Client: The target is a plasmid stabilization protein from an Acidobacteriota bacterium.

Target sequence: MTRIAVRFHPEAEAEYLEALRWYRERSPMTAVRFEAEFSRSVEKIQQAPERWPRYLGDSRRFLLHQFPFEIVYQSSASLVLVLAVAHGHRRPGYWRGRV

Starting minibinder, our first reference: SKFLEELKLIFEMGGLDLKDLKNYLKALKENGISEDSAIYKNLKKAYDAFKKSDKAQEKSDETGDQEEDYKARDIYFKKVNKLVDLIEEELEKQ

Computed backbone of the complex, before any changes:
């Protein structure tokens, strides 16, 4: 079992925390579900970084199942770098300046 | 309409499972929204896509092929986005 490091671009971390805050303000139970699915999604990426579909440039994306978010990331042999935690309505590739 | 306003918020939030989606299909009919309506049809398509994604996940873990699962998830969220737009349009008429 390979344990690759996961790091978040500061703007991606901010996007996650902002989404979590949005859910908490409206439904604490939904926020718990979002946090749990997000955590499981990061674990799946960490366990098999090259399994998920390629996206724009050198990125890949992981679509959350129940929530309208995707995790955009890049991977190398030693690191998964999360570039965006993007709501489905955001312009594709808006995060390109973060690499 | 309070029902449509609440429905819009619910689908914007997400976090629904298959049982929730089935219950909202019933709720649409109970609130006078026809099975022939664009709103109902898009929710039905979202339900079908979610169900297909659930079934595809087991196969993708075994085969390593994510295509069917991801295609179904992508369709699901596109139909939910369209559903939200259609509800907003209906609210503007009221």
């Amino acid at each position: 079992m390979t344990r690759i490091a996961v790091r978040f671009h500061p703007e991606a971390e901010a996007e996650y925390l902002e989404a979590l805050r949005w859910y908490r303000e409206r439904s604490p139970m939904t926020a718990v579900r979002f946090e749990a699915e997000f955590s499981r999604s990061v674990e799946k990426i960490q366990q098999a970084p090259e399994r998920w579909p390629r996206y724009l440039g050198d990125s890949r994306r992981f679509l959350l199942h129940q929530f309208p978010f995707e995790i955009v990331y890049q991977s190398s042999a030693s690191l998964v770098l999360v570039l965006a935690v993007a709501h489905g309505h955001r312009r594709p590739g808006y995060w390109r300046g973060r690499v | 309409s309070k029902f449509l306003e609440e429905l819009k918020l619910i689908f914007e939030m997400g976090g629904l499972d298959l049982k929730d989606l089935k219950n909202y299909l019933k709720a649409l009919k109970e609130n006078g929204i026809s099975e022939d309506s664009a709103i109902y049809k898009n929710l039905k398509k979202a339900y079908d896509a979610f169900k297909k994604s659930d079934k595809a996940q087991e196969k993708s873990d075994e085969t390593g092929d994510q295509e069917e699962d991801y295609k179904a998830r992508d369709i699901y969220f596109k139909k939910v986005n369209k559903l939200v737009d259609l509800i907003e349009e209906e609210l503007e008429k009221q």

Consultant: All structures and binding effects here are computed, and none has been tested experimentally.

Client: Met13Lys replaces a first-helix binder residue that rests against target Trp22 and Thr30 and makes a backbone hydrogen bond with Tyr23. Could it weaken the interaction?

Consultant: Yes, weaker binding is predicted. The mutant has no reliable bound arrangement, but a charged amine probably suits this partly aromatic patch less than methionine does.

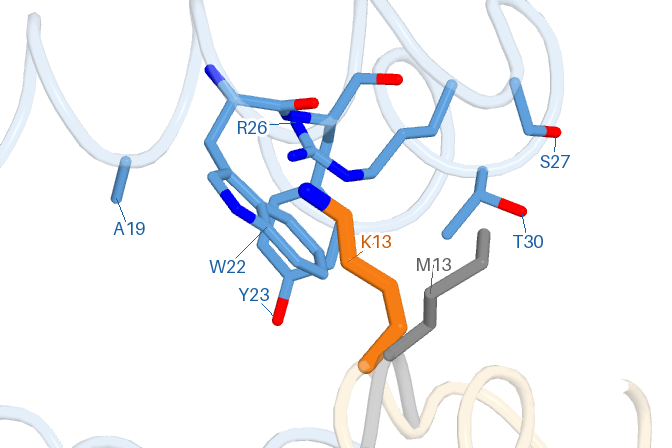
Met13Lys overlaid on the reference pose near Trp22, Tyr23 and Thr30, with the old side chain gray, the new orange and target residues blue. Here and below, any dashes link polar atoms that lie close in one sampled model; some don't hold up in repeat predictions, and the text doesn't count them.

Client: Asp74Gln alters a fourth-helix residue salt-bridged to target Arg61. Gain, loss or no change?

Consultant: No predicted change. Glutamine only grazes target Arg61 and Leu63, but salt bridges form elsewhere, to target Arg33 and Lys44, and may compensate. Asp74 stays.

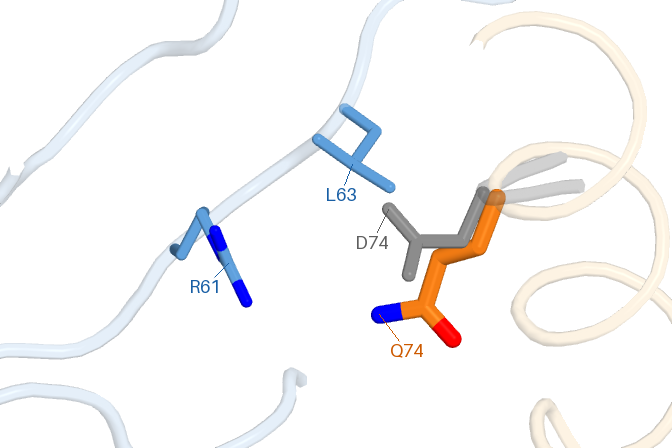
Asp74Gln beside target Arg61 and Leu63.

Client: What does Tyr70Met do to binding? The tyrosine lies against target Trp52, Pro53, Phe62 and Leu63, and hydrogen-bonds to the backbone of Arg61 and Leu63.

Consultant: Binding should be about the same, so Tyr70 stays. Methionine keeps only the packing against target Leu63; the contacts don't explain why it costs so little.

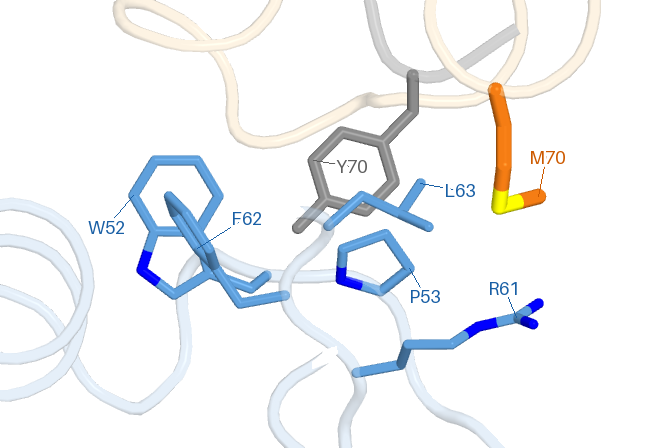
Tyr70Met near target Trp52, Pro53 and Leu63.

Client: Gly14Ile fills out a loop position that skims target Thr30, Gln66, Phe67 and Pro68. A better or a worse binder?

Consultant: Worse, by prediction. Its placement on the target is uncertain, though a bulky side chain branching next to the backbone may crowd this turn.

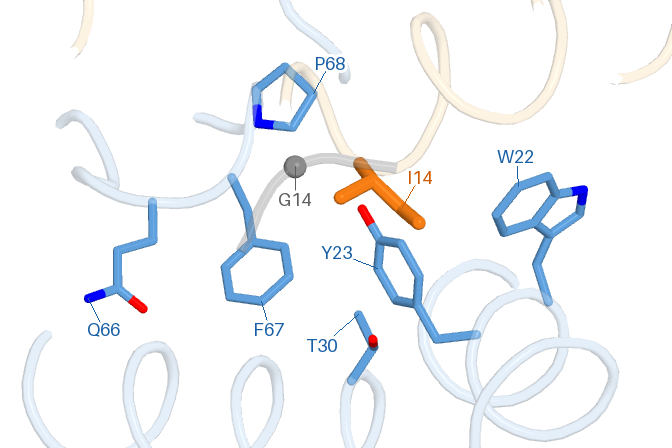
Gly14Ile near target Thr30, Gln66, Phe67 and Pro68.

Client: Phe50Leu replaces a third-helix ring pressed against target His65 and Gln66. Might this mutant bind more poorly?

Consultant: No, it should bind far better, and it becomes the reference. Leucine hardly reaches target His65, but binder Gln57 now meets that residue, Met13 reaches target Ser27, and Asp20 pairs with target Arg33. Binder Arg73 and Asp74 lose some contacts. Perhaps the smaller side chain lets the surrounding interface settle more comfortably.

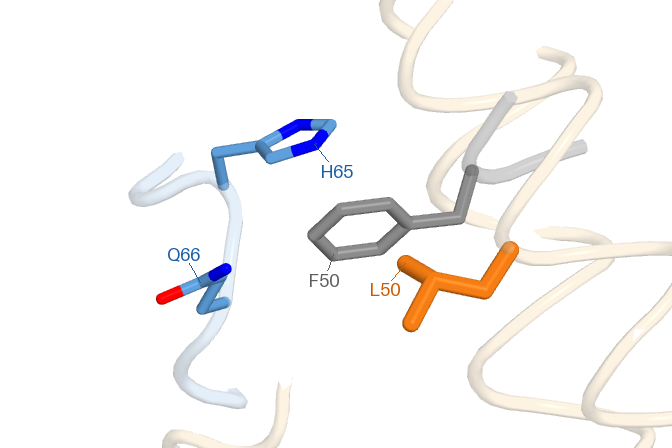
Phe50Leu beside target His65 and Gln66.

Client: Leu16Ile changes a loop residue that brushes target Gln66. Can it out-bind the reference?

Consultant: No, the prediction is a tie. Isoleucine only skirts target Arg33 and Gln66, suggesting a peripheral position. Leu16 stays.

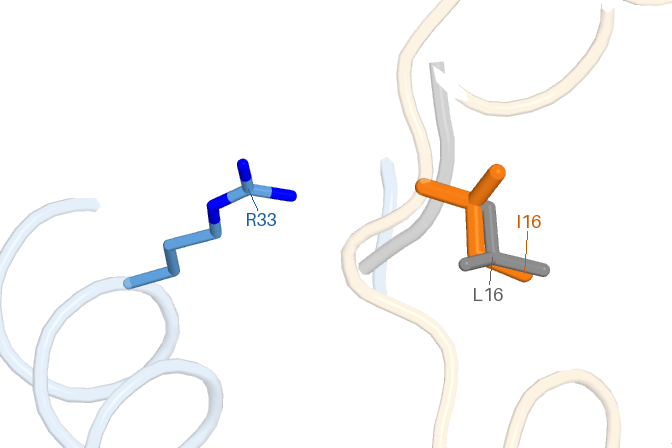
Leu16Ile near target Arg33.

Client: Asp69Tyr replaces a fourth-helix residue in faint contact with target His65. Could it weaken the interaction?

Consultant: Unlikely; it should strengthen it, making this the reference. Tyrosine both lies against target His65 and hydrogen-bonds to it, plausibly because its longer, hydroxyl-tipped side chain spans a gap that aspartate leaves open. Binder Tyr70 also settles against target Arg61, while the Asp20 salt bridge disappears.

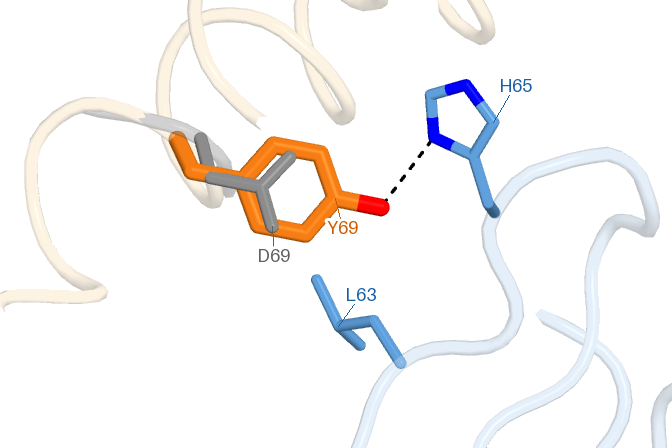
Asp69Tyr near target Leu63 and His65.

Client: Tyr70Trp enlarges the ring that now contacts target Pro53, Arg61, Phe62 and Leu63, with hydrogen bonds to their strand's backbone. Gain, loss or no change?

Consultant: A large predicted loss. Tryptophan still touches target Arg61 and Leu63, but gives up the other packing and the hydrogen bonds. Its broad, rigid ring probably fits badly here.

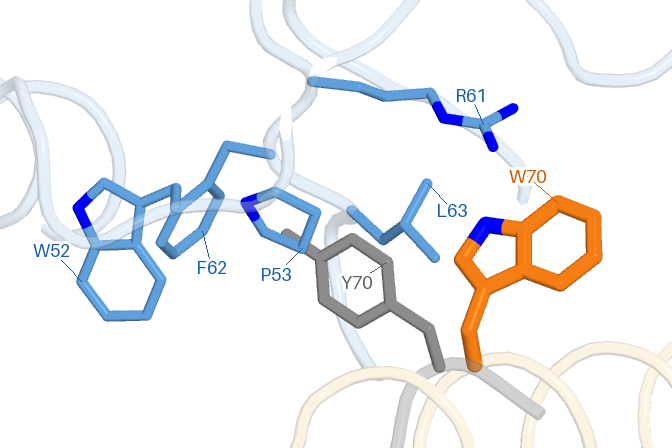
Tyr70Trp near target Pro53, Arg61, Phe62 and Leu63.

Client: What follows from Arg73Lys? This fourth-helix arginine leans on target Leu63 and hydrogen-bonds to the backbone of target Leu64, Phe67 and Phe69.

Consultant: Modelled binding becomes much weaker. Lysine bonds to the backbone of target Leu64 and His65 instead, and binder Tyr69 and Phe77 lose some packing. Charge alone seems insufficient: arginine's flat, forked tip may span this loop in a way that an amine cannot.

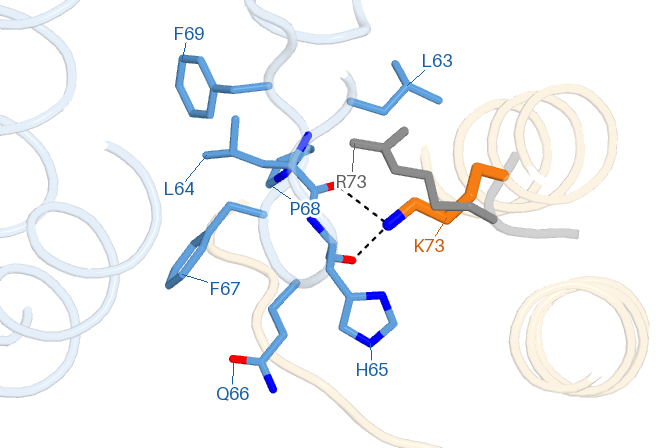
Arg73Lys beside the target's Leu63 to Phe69 segment.

Client: Gln66Phe and Asn81Asp come together in the fourth helix. Binder Gln66 rests on target Trp52 and Pro53, while Asn81 barely reaches target His89. Better or worse?

Consultant: A better binder is predicted, and both substitutions enter the reference. Phe66 covers target Arg51, Trp52 and Pro53, a surface suited to an aromatic ring. Asp81 sits against target His89 and hydrogen-bonds to it, and binder Asp61 gains a backbone hydrogen bond with target Arg51. Either substitution, or both, could be responsible.

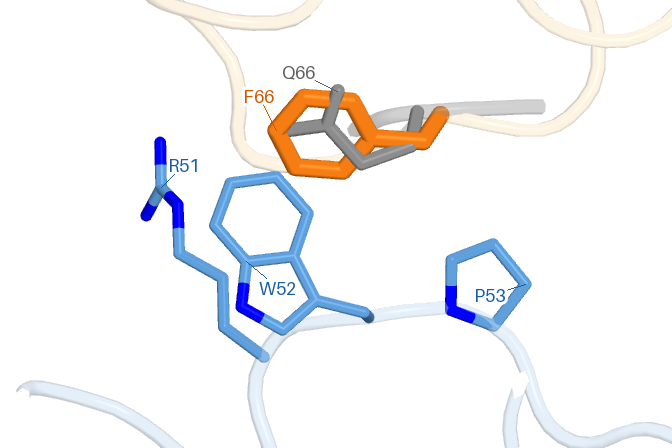
Gln66Phe beside target Arg51, Trp52 and Pro53.

Client: Tyr70Leu removes the ring lying against target Pro53, Arg61 and Leu63, along with its hydroxyl. Might binding be poorer?

Consultant: Yes, poorer binding is expected. Leucine retains target Pro53 and Leu63 but loses Arg61 and the hydrogen bonds. Methionine lacks those too and is tolerated in the starting design, so leucine's shorter, branched shape may matter.

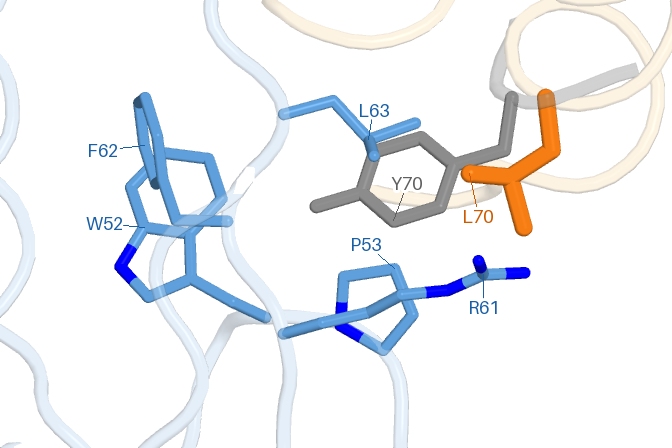
Tyr70Leu near target Pro53, Arg61 and Leu63.

Client: Next is Tyr69Phe with Phe77Tyr. Binder Tyr69 touches and hydrogen-bonds to target His65; Phe77 nestles against target Gln66, Phe67 and Pro68. Can this mutant out-bind the reference?

Consultant: No, it is predicted to fall far short. Binder Phe69 keeps the packing but loses the hydrogen bond. Tyr77 bonds to the backbone of target His65, Gln66 and Phe67, yet no longer packs against Gln66. Removing one hydroxyl or burying the other could be costly; the pair doesn't separate them.

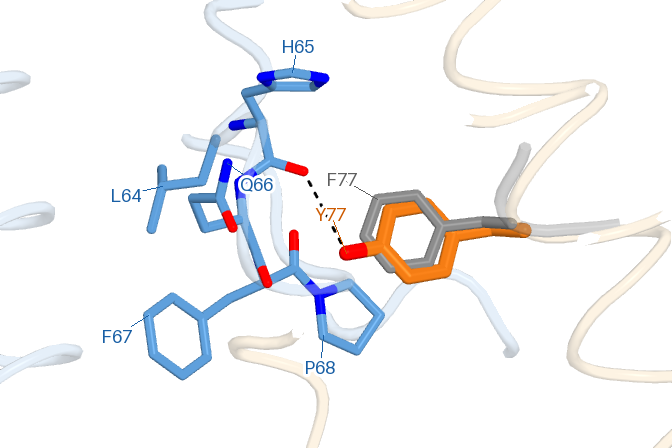
Phe77Tyr beside target His65, Gln66, Phe67 and Pro68.

Client: Arg73Tyr replaces the arginine that touches target Leu63 and bonds to the backbone of Leu64, Phe67 and Phe69. Could it weaken the interaction?

Consultant: Yes, the prediction is weaker binding. Tyrosine keeps those partners, but binder Asp54 and Tyr69 lose their hydrogen bonds to target His65, while Gln57 trades packing for one. As with lysine, replacing arginine seems to unsettle the neighbors around that histidine.

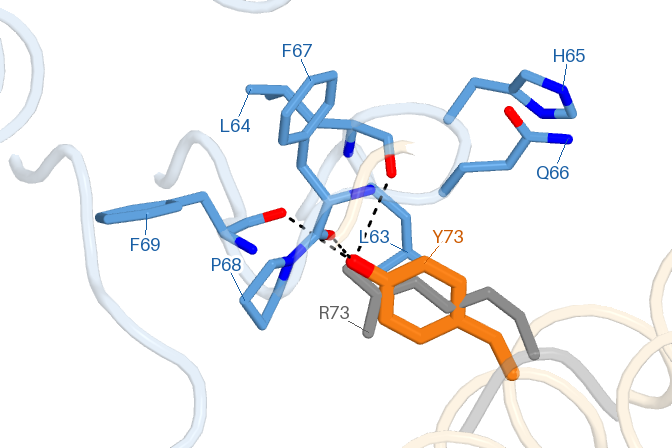
Arg73Tyr beside the target's Leu63 to Phe69 segment.

Client: Gln57Ser shortens a third-helix residue lying against target His65. Gain, loss or no change?

Consultant: No change is expected. Serine scarcely reaches the histidine, so that packing appears dispensable. Gln57 stays.

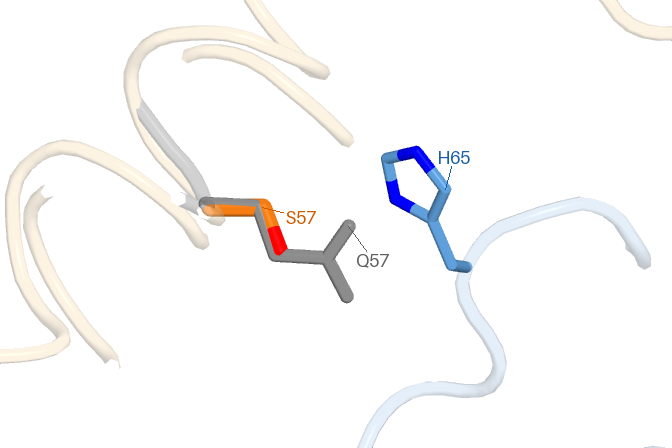
Gln57Ser beside target His65.

Client: What does Gly64Tyr do to binding? This loop glycine just grazes target Arg51.

Consultant: Computed binding is similar, so Gly64 stays. The ring lies against target Arg51, but binder Asp61 loses its backbone hydrogen bond to that residue, possibly cancelling the benefit.

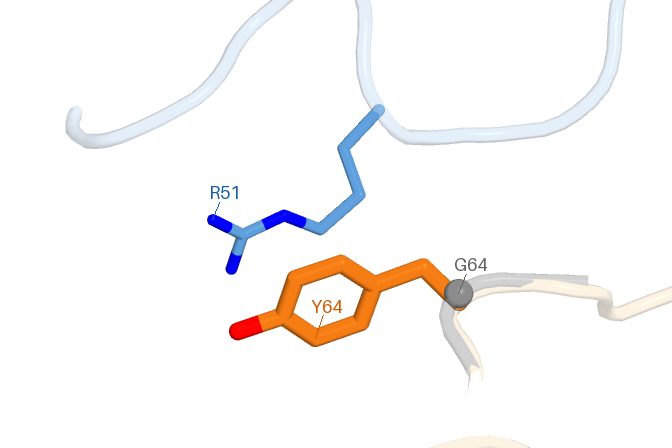
Gly64Tyr beside target Arg51.

Client: Leu9Ala comes with Asp20Ala. Binder Leu9 contacts target Trp22 and Arg26, and Asp20 brushes target Arg33. Better or worse?

Consultant: Neither; predicted binding stays comparable, and the reference stands. The alanines make no lasting contact, and binder Gly15 loses its backbone hydrogen bond to target Arg33. This edge of the interface apparently contributes little.

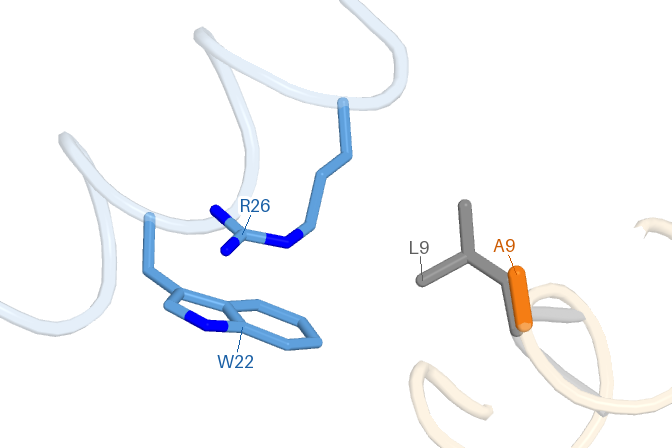
Leu9Ala near target Trp22 and Arg26.

Client: Tyr70Arg puts a charge where tyrosine meets target Pro53, Arg61 and Leu63 and bonds to the backbone. Might it bind more poorly?

Consultant: No, binding should be similar, though Tyr70 stays. Arginine packs only against target Leu63 and sits near the like-charged Arg61, so the contacts don't explain the tie. Like methionine, it is long and flexible, and may adapt where tryptophan and leucine cannot.

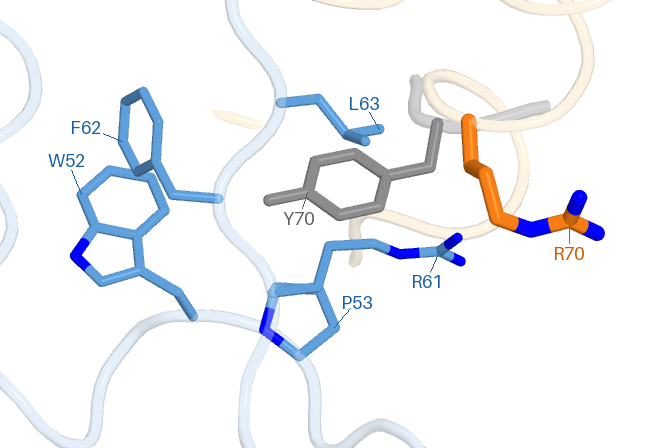
Tyr70Arg near target Arg61 and Leu63.

Client: Gly14Asn adds an amide to the loop position skimming target Thr30, Gln66, Phe67 and Pro68. Can it out-bind the reference?

Consultant: No, a tie is predicted, and Gly14 stays. The same light contacts persist. Asparagine adopts glycine-like backbone shapes more readily than isoleucine, which may explain their different outcomes.

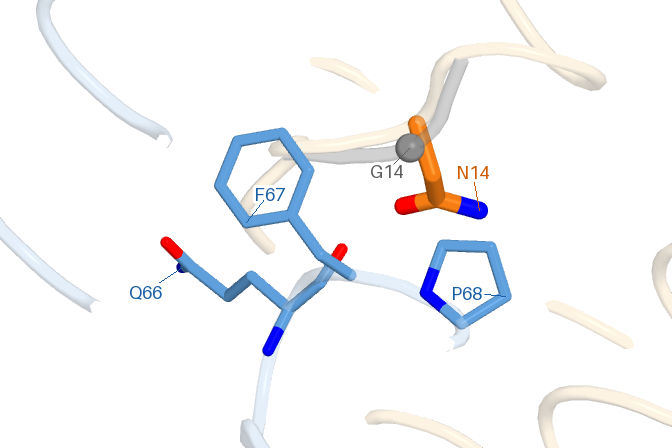
Gly14Asn near target Gln66, Phe67 and Pro68.

Client: Gln57Val replaces the glutamine resting against target His65. Could it weaken the interaction?

Consultant: Unlikely; it should stay similar, so Gln57 remains. Valine preserves the contact. Together with serine, it suggests an undemanding position.

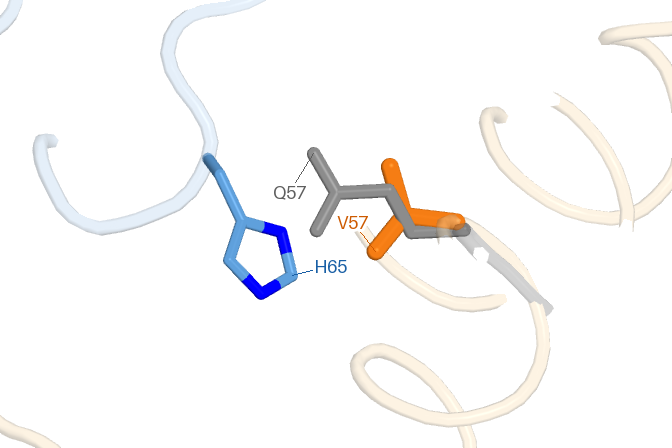
Gln57Val beside target His65.

Client: Which design is best overall?

Consultant: The one carrying Phe50Leu, Gln66Phe, Asp69Tyr and Asn81Asp. It is predicted to bind far better than the start, with a confidently modelled interface.

Its sequence: SKFLEELKLIFEMGGLDLKDLKNYLKALKENGISEDSAIYKNLKKAYDALKKSDKAQEKSDETGDFEEYYKARDIYFKKVDKLVDLIEEELEKQ

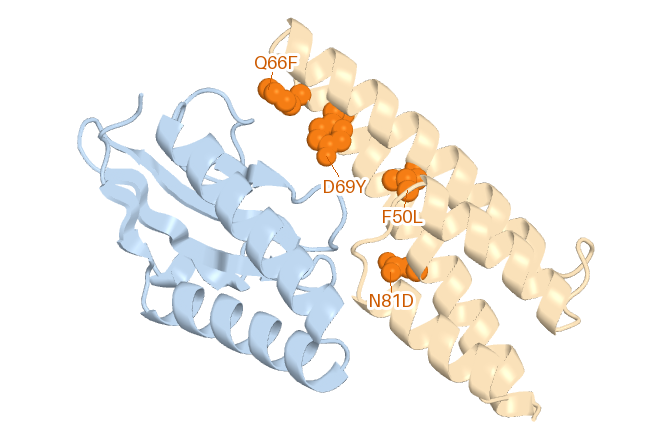
The final complex, with the target pale blue, the binder pale orange and the substituted side chains as orange spheres.

Client: What does this target want from a binder?

Consultant: The predictions favor a close fit around the target's Leu63 to Phe69 segment. On the binder, that means arginine at 73 for the loop backbone, tyrosine at 69 for target His65, and leucine rather than phenylalanine at 50. Phe77 is best kept alongside Tyr69. Tyrosine suits 70, although flexible methionine or arginine is tolerated.

On the flanks, they favor binder Met13 against target Trp22, and the combination of Phe66 over target Arg51, Trp52 and Pro53 with Asp81 at target His89. Binder positions 9, 16, 20, 57, 64 and 74 look more forgiving.

They disfavor lysine at 13, isoleucine at 14, tryptophan or leucine at 70, lysine or tyrosine at 73, and Tyr69Phe combined with Phe77Tyr. Added contacts seem to help only when the neighboring side chains still fit.